# Ranking antibody Fv variants against a molybdopterin synthase subunit

The target is the fungal molybdopterin synthase sulfur carrier subunit.

Target sequence: MAGVRPPPGHFVLLYFASAHTCTGRESEFFSAPMTIAELCKRLQLQYPGIGKILQSSTLTINLDYVPDNAASTAIQEGDEIAIIPPVSSG

Starting Fv, numbered sequentially along each chain: VH: EVQLVQSGAEVKKPGASVKVSCKASGYSGSISFIHWVRQAPGQGLEWIGGIYPGSGVAVYRRKFQGRVTMTADTSTSTVYMELSSLRSEDTAVYYCARNERRGHLPVWGQGTLVTVSS VL: DVQVTQSPSSLSASVGDRVTITCRSSQSNSASFGSRHISWYLHKPGKAPQLLIYEATKRASGVPDRFSGSGSGTDFTLTISSLQPEDFATYYCMETSFTDSTFGQGTKVEIK

The predicted pose of the binder on its target:
Amino acid sequence: MAGVRPPPGHFVLLYFASAHTCTGRESEFFSAPMTIAELCKRLQLQYPGIGKILQSSTLTINLDYVPDNAASTAIQEGDEIAIIPPVSSG
Amino acid sequence: EVQLVQSGAEVKKPGASVKVSCKASGYSGSISFIHWVRQAPGQGLEWIGGIYPGSGVAVYRRKFQGRVTMTADTSTSTVYMELSSLRSEDTAVYYCARNERRGHLPVWGQGTLVTVSS
Amino acid sequence: DVQVTQSPSSLSASVGDRVTITCRSSQSNSASFGSRHISWYLHKPGKAPQLLIYEATKRASGVPDRFSGSGSGTDFTLTISSLQPEDFATYYCMETSFTDSTFGQGTKVEIK
């Protein structure tokens, strides 16, 4: 996955593993700002089945983990968000 | 206060592998994304890749894809970088660095000199 | 691949001089992450790099206020307002990304 920079006024979302499979995308641009909660809601409306993946995934903003209790965290222009599903399926 | 302590210098022959460790000291519990960066003699800083220690997800610069493996042991707060099929141009000081939010690196390990010579 | 280009590659200066180093993030057909992903580092032989500036303009803790950063979009500048003897070093900008973090090639600041 090459580095993908968002256009002005946007952030980029990266899809790994089952999130990539579910969406058919490696990345996607969204208009900033929005919260993590708003992003997750929008993804669930757009991609059938992603809700279950999001429930088990770690989210990051600019390489830092987003804690479960931080759904109101604002995503700003230029931010890079990643959906990282668990690598261990045991 | 978080510090990163790296393993000691290594001397290797071409074709061998090297595994450098980077241990977070201070409060353990979670380790942010860890970057790996090197500097060869007379050259600039070169990003190699990094790892999320909790998930084990690693990303590598394309140049190193296939020769580098990054792993983590969360029970010891330690990450590892292994570089295989070593060449003389891999001689460098290797650094680990801890990511802070928005991708800046305030905390660096002391560096590990890896020398590749026959 | 993303390229981050610094200018100049080296410069000679005297103590007290104002020094300006530029950093351009460029790649074909790509937009910019902008200032939030730009940081500046000082590096001396035998020591680990030291963070000076993050998010293009913010001074890291303990960094003297003679260091300042500016810029937006793809063009960024590090300024040392009055060069001190300890500032002779190589300076790097960095653009951080999940899959393709990149350092500039460096700018060596030497005593004249």

All structures here are predicted, and the binding changes are computed from them rather than measured.

## Trial 1: VH Y52K and VL S30Q

With VH Y52K and VL S30Q, predicted binding is far weaker, so the starting design remains the baseline. VH Y52 in CDR-H2 lies against target T60, L63, Y65 and I84 and hydrogen-bonds to the L63 backbone, while VL S30 has no consistent contact. The variant cannot be placed reliably on the target. Trading a ring for a charge on this largely nonpolar patch is the likelier problem, though neither substitution is tested alone.

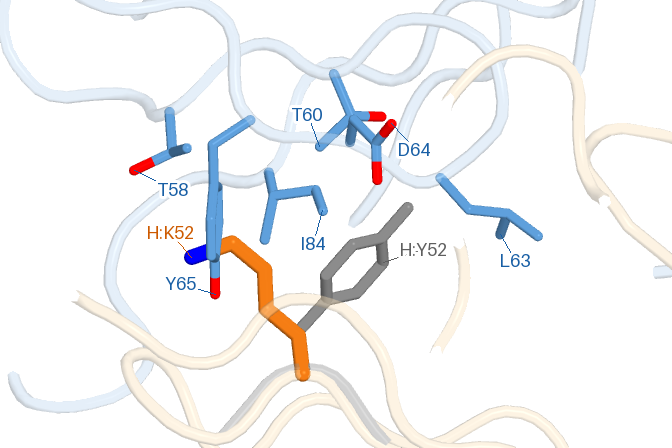
VH Y52K laid onto the baseline pose, with the old side chain gray, the new one orange, and target residues including T60, L63, Y65 and I84 blue. The close-ups each come from a single predicted structure, whose polar contacts are dashed; the text counts only contacts that most of the models share.

## Trial 2: VL S32W and VL H37Q

The CDR-L1 pair VL S32W and H37Q ranks far worse and is dropped. VL S32 only grazes target R5 and P6, whereas VL H37 hydrogen-bonds to target N62. With no trustworthy model of the new complex, crowding by tryptophan and loss of the histidine's bond are both plausible causes.

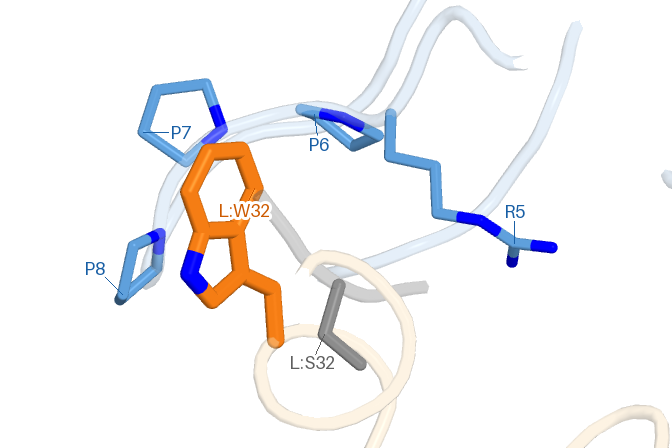
VL S32W with target R5, P6, P7 and P8.

## Trial 3: VH N99R

VH N99R alone is expected to give a far weaker binder, and the baseline stands. This CDR-H3 asparagine rests against target L63, as do VH F33, VH Y52 and VL F98. The variant's binding geometry is uncertain, but a long, charged arginine probably fits poorly beside such a closely surrounded leucine.

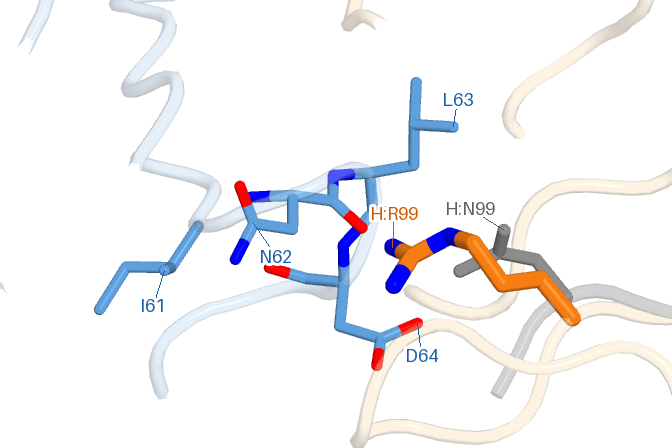
VH N99R laid onto the baseline pose, with target I61, N62, L63 and D64.

## Trial 4: VL Q27W and VL F98Y

Combining VL Q27W with VL F98Y leaves predicted binding about the same, so neither is kept. Tryptophan lies against target R5, as glutamine does. In CDR-L3, the tyrosine adds hydrogen bonds to target T60 and the L63 backbone but loses phenylalanine's packing against target F16 and I84. The polar gains may simply offset the nonpolar losses.

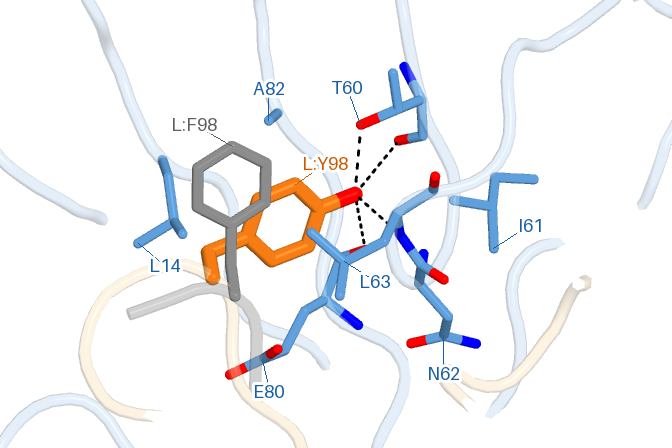
VL F98Y with target L14, T60, L63, E80 and A82.

## Trial 5: VH S55A and VL S30R

The variant with VH S55A and VL S30R ranks about level with the baseline and is set aside. VH S55 skims target Y65, I84 and V87, and alanine still skims I84 and V87. VL R30 reaches toward target G3, V4 and R5 but hardly meets them. Such marginal contacts probably contribute little either way.

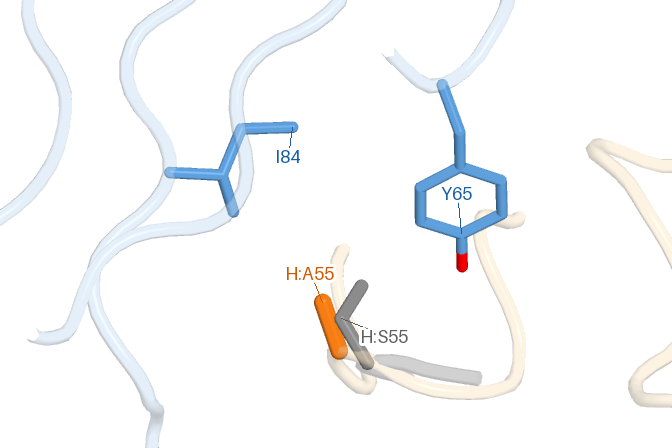
VH S55A with target Y65 and I84.

## Trial 6: VH N99V and VL H37T

Predicted binding is far weaker with VH N99V and VL H37T, and both are discarded. The original residues meet neighboring target loop positions, VH N99 at L63 and VL H37 at N62, and the variant has no dependable placement. As in trial 2, removing the histidine accompanies a large drop, although the valine could also be responsible.

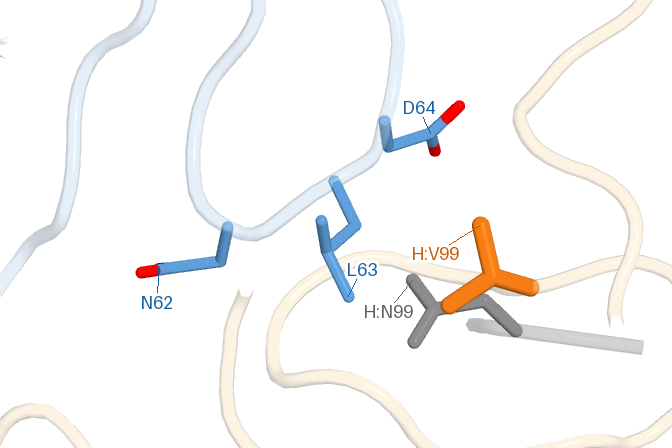
VH N99V with target N62, L63 and D64.

## Trial 7: VH I31H and VL T96L

VH I31H with VL T96L ranks better and becomes the baseline. VH position 31 only brushes target Y65, before and after. In CDR-L3, leucine packs against target L63, which threonine scarcely reaches. Elsewhere, VL N29 gains contact with target R5, and VL F33 with target G78. Fuller hydrophobic cover of target L63 is a reasonable explanation, but the paired substitutions cannot be separated.

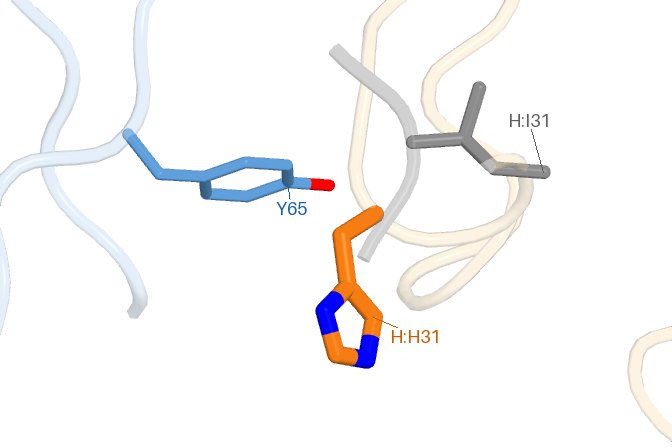
VH I31H with target Y65.

## Trial 8: VH N99V and VL A31E

Pairing VH N99V with VL A31E makes little difference to predicted binding, and the baseline holds. Valine preserves the packing against target L63, VL position 31 has no stable contact in either form, and VL D100 picks up target G3. Since valine is tolerated here, VL H37T becomes the likelier cause of the drop in trial 6, although the background has changed.

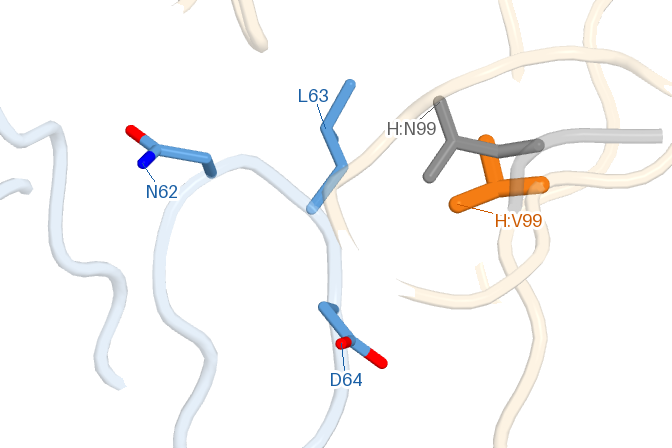
VH N99V alongside target N62, L63 and D64.

## Trial 9: VH S32T and VH R102N

With VH S32T and VH R102N, the Fv is expected to bind about as well as before, and neither is carried forward. VH position 32 has no regular target partner. VH position 102 hydrogen-bonds to target D64 through its backbone in both forms, which may be why the arginine side chain is dispensable. Elsewhere, VL S30 replaces VL N29 against target R5, and VL F33 loses target P6.

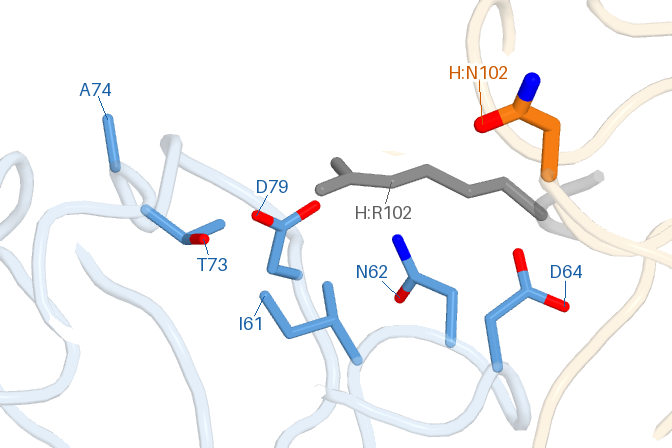
VH R102N with target residues including N62, D64 and D79.

## Trial 10: VH H35L and VL R36K

Predicted binding is stronger with VH H35L and VL R36K, and both join the baseline. VH position 35 loses its faint contact with target L63. Lysine retains arginine's salt bridge to target D79 but gives up target Q76 and the hydrogen bond to the E77 backbone.

Those losses do not explain the gain, which may come from loop adjustments. VL S32 now forms a backbone-to-backbone hydrogen bond with target P6, VL A31 meets target R5, and VL D100 meets target G3. Meanwhile, VL N29 and F33 release target R5 and G78, respectively.

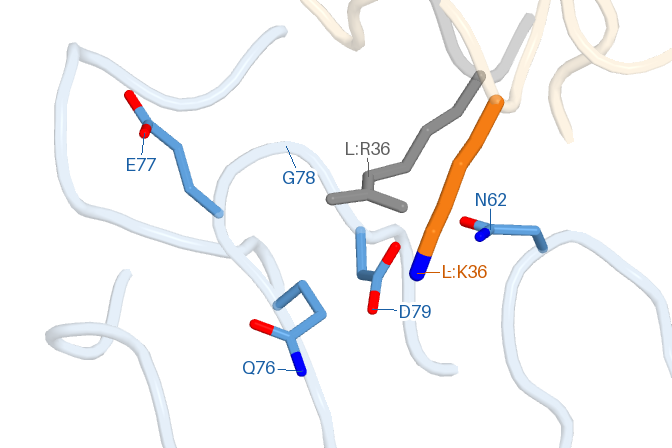
VL R36K with target N62, Q76, E77, G78 and D79.

## Trial 11: VL A31E and VL F33Y

VL A31E plus VL F33Y ranks about the same, leaving the baseline in place. VL position 31 exchanges packing against target R5 for a hydrogen bond from its backbone to target E77. The tyrosine hydrogen-bonds to target R5 and E80, and VL S30 gains bonds to target P6 and E77. However, the bond between VL S32 and target P6 disappears, as does the salt bridge between VL D100 and target R5. These losses, and the cost of stripping water from polar groups, may cancel the gains.

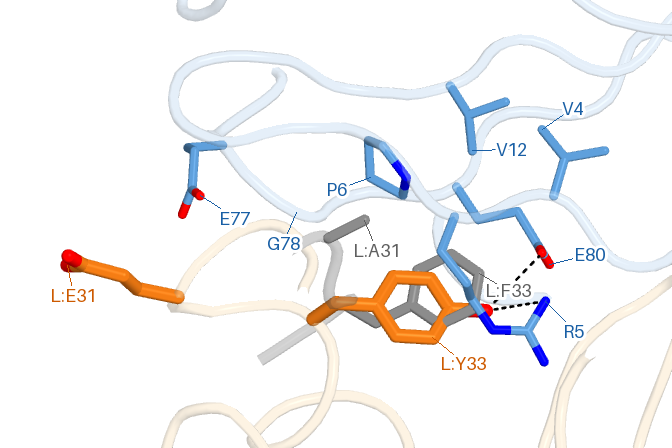
VL F33Y and A31E with target residues including R5, P6, E77 and E80.

## Trial 12: VH Y52F and VH V57F

Predicted binding is essentially unchanged by VH Y52F and VH V57F, so neither is adopted. In this comparison, VH Y52 contacts target T58 and I84, while its replacement covers target T60, L63, Y65 and I84. VH F57 keeps valine's contacts with target F16 and I84 but loses V87. A ring without a hydroxyl appears sufficient at VH 52, and extra bulk at VH 57 brings no evident benefit.

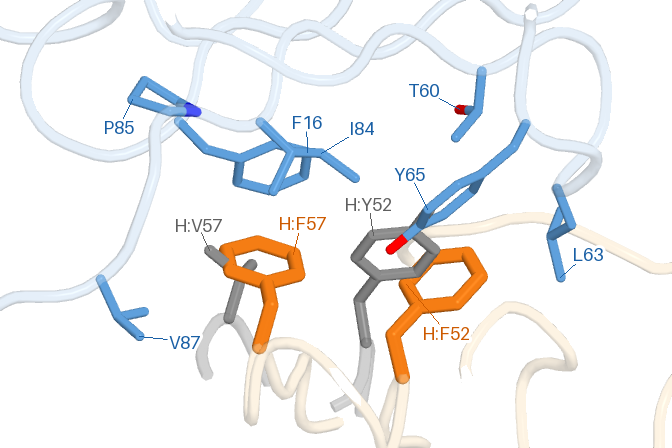
VH Y52F and V57F with target residues including F16, T60, L63, Y65 and I84.

## Trial 13: VL F98L

The single substitution VL F98L is expected to make a stronger binder and is carried forward. Leucine keeps the packing against target L14, F16 and L63, and its backbone still hydrogen-bonds to target E80. It no longer reaches target A82 or I84, and VL D100 loses its salt bridge to target R5. The contacts alone do not account for the improvement, but a smaller, branched side chain may sit more comfortably against these strands.

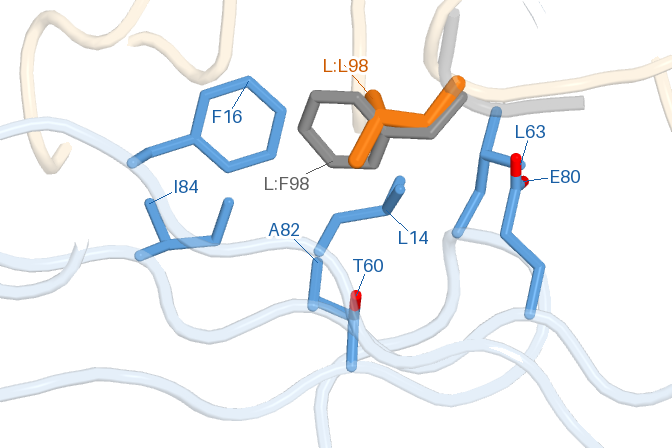
VL F98L with target residues including L14, F16, L63, A82 and I84.

## Trial 14: VH Y52I and VH V59M

Together, VH Y52I and VH V59M rank worse and are rejected. Isoleucine retains target I84 but loses T60 and the hydrogen bond to the L63 backbone. Methionine contacts target F16, as valine does. Nearby, VH S55 loses its backbone bond to target V87 and VH V57 leaves target I84. Gains elsewhere, including a salt bridge from VH R101 to target D64, apparently fall short. Alongside trials 1 and 12, this suggests that an aromatic residue at VH 52 helps seat CDR-H2, though no trial isolates it.

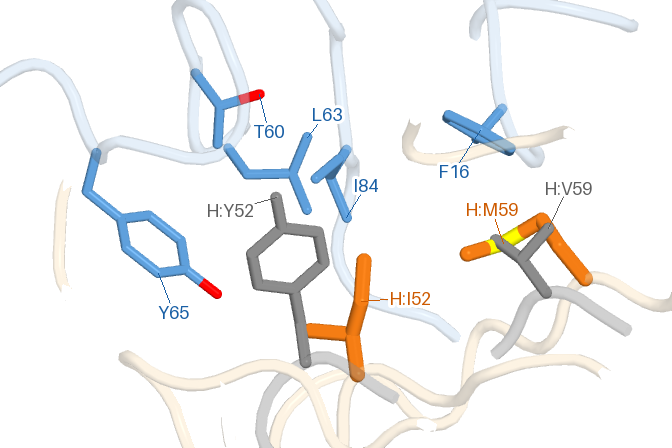
VH Y52I and V59M with target F16, T60, L63, Y65 and I84.

## Trial 15: VL L98N

VL L98N gives about the same predicted binding, and leucine stays. Asparagine still lies against target L14, F16 and L63, keeps the backbone bond to target E80, and adds a side-chain bond to it. Elsewhere, VH Y52 loses its bond to target L63, VL S32 its bond to target P6, and VL A31 its contact with target R5. Similar size and an available polar partner may let asparagine stand in for leucine.

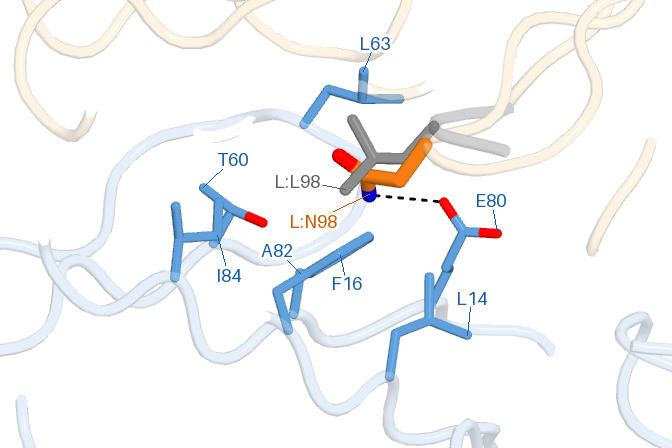
VL L98N with target residues including L14, F16, L63 and E80.

## The best design and what the predictions favor

The best design carries VH I31H and H35L with VL R36K, T96L and F98L. It ranks far better than the start, and its interface is predicted with confidence.

Final sequence: VH: EVQLVQSGAEVKKPGASVKVSCKASGYSGSHSFILWVRQAPGQGLEWIGGIYPGSGVAVYRRKFQGRVTMTADTSTSTVYMELSSLRSEDTAVYYCARNERRGHLPVWGQGTLVTVSS VL: DVQVTQSPSSLSASVGDRVTITCRSSQSNSASFGSKHISWYLHKPGKAPQLLIYEATKRASGVPDRFSGSGSGTDFTLTISSLQPEDFATYYCMELSLTDSTFGQGTKVEIK

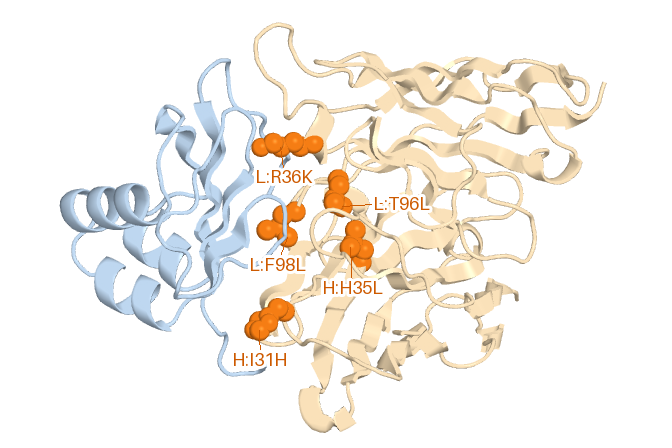
The final complex, with the target pale blue, the Fv pale orange, and side chains that differ from the start as orange spheres.

The predictions favor uncharged packing around target L63 and the adjoining strand residues L14, F16 and I84. VH F33, VH N99, VL L96 and VL L98 surround target L63. At VL 98, compact leucine or asparagine looks preferable to a ring, whereas VH 52 appears to need tyrosine or phenylalanine against target T60 and I84. VH 99 seems to accept valine as well as asparagine.

Around that center, the favored design keeps VL H37 hydrogen-bonded to target N62 and a positive side chain at VL 36 for target D79. Target R5 is met by acidic VL E95 and aromatic VL F33.

The predictions argue against arginine at VH 99 and, less directly, against replacing VL H37 or removing the ring at VH 52. They also give little reason to add hydrogen bonds at the expense of existing packing or salt bridges.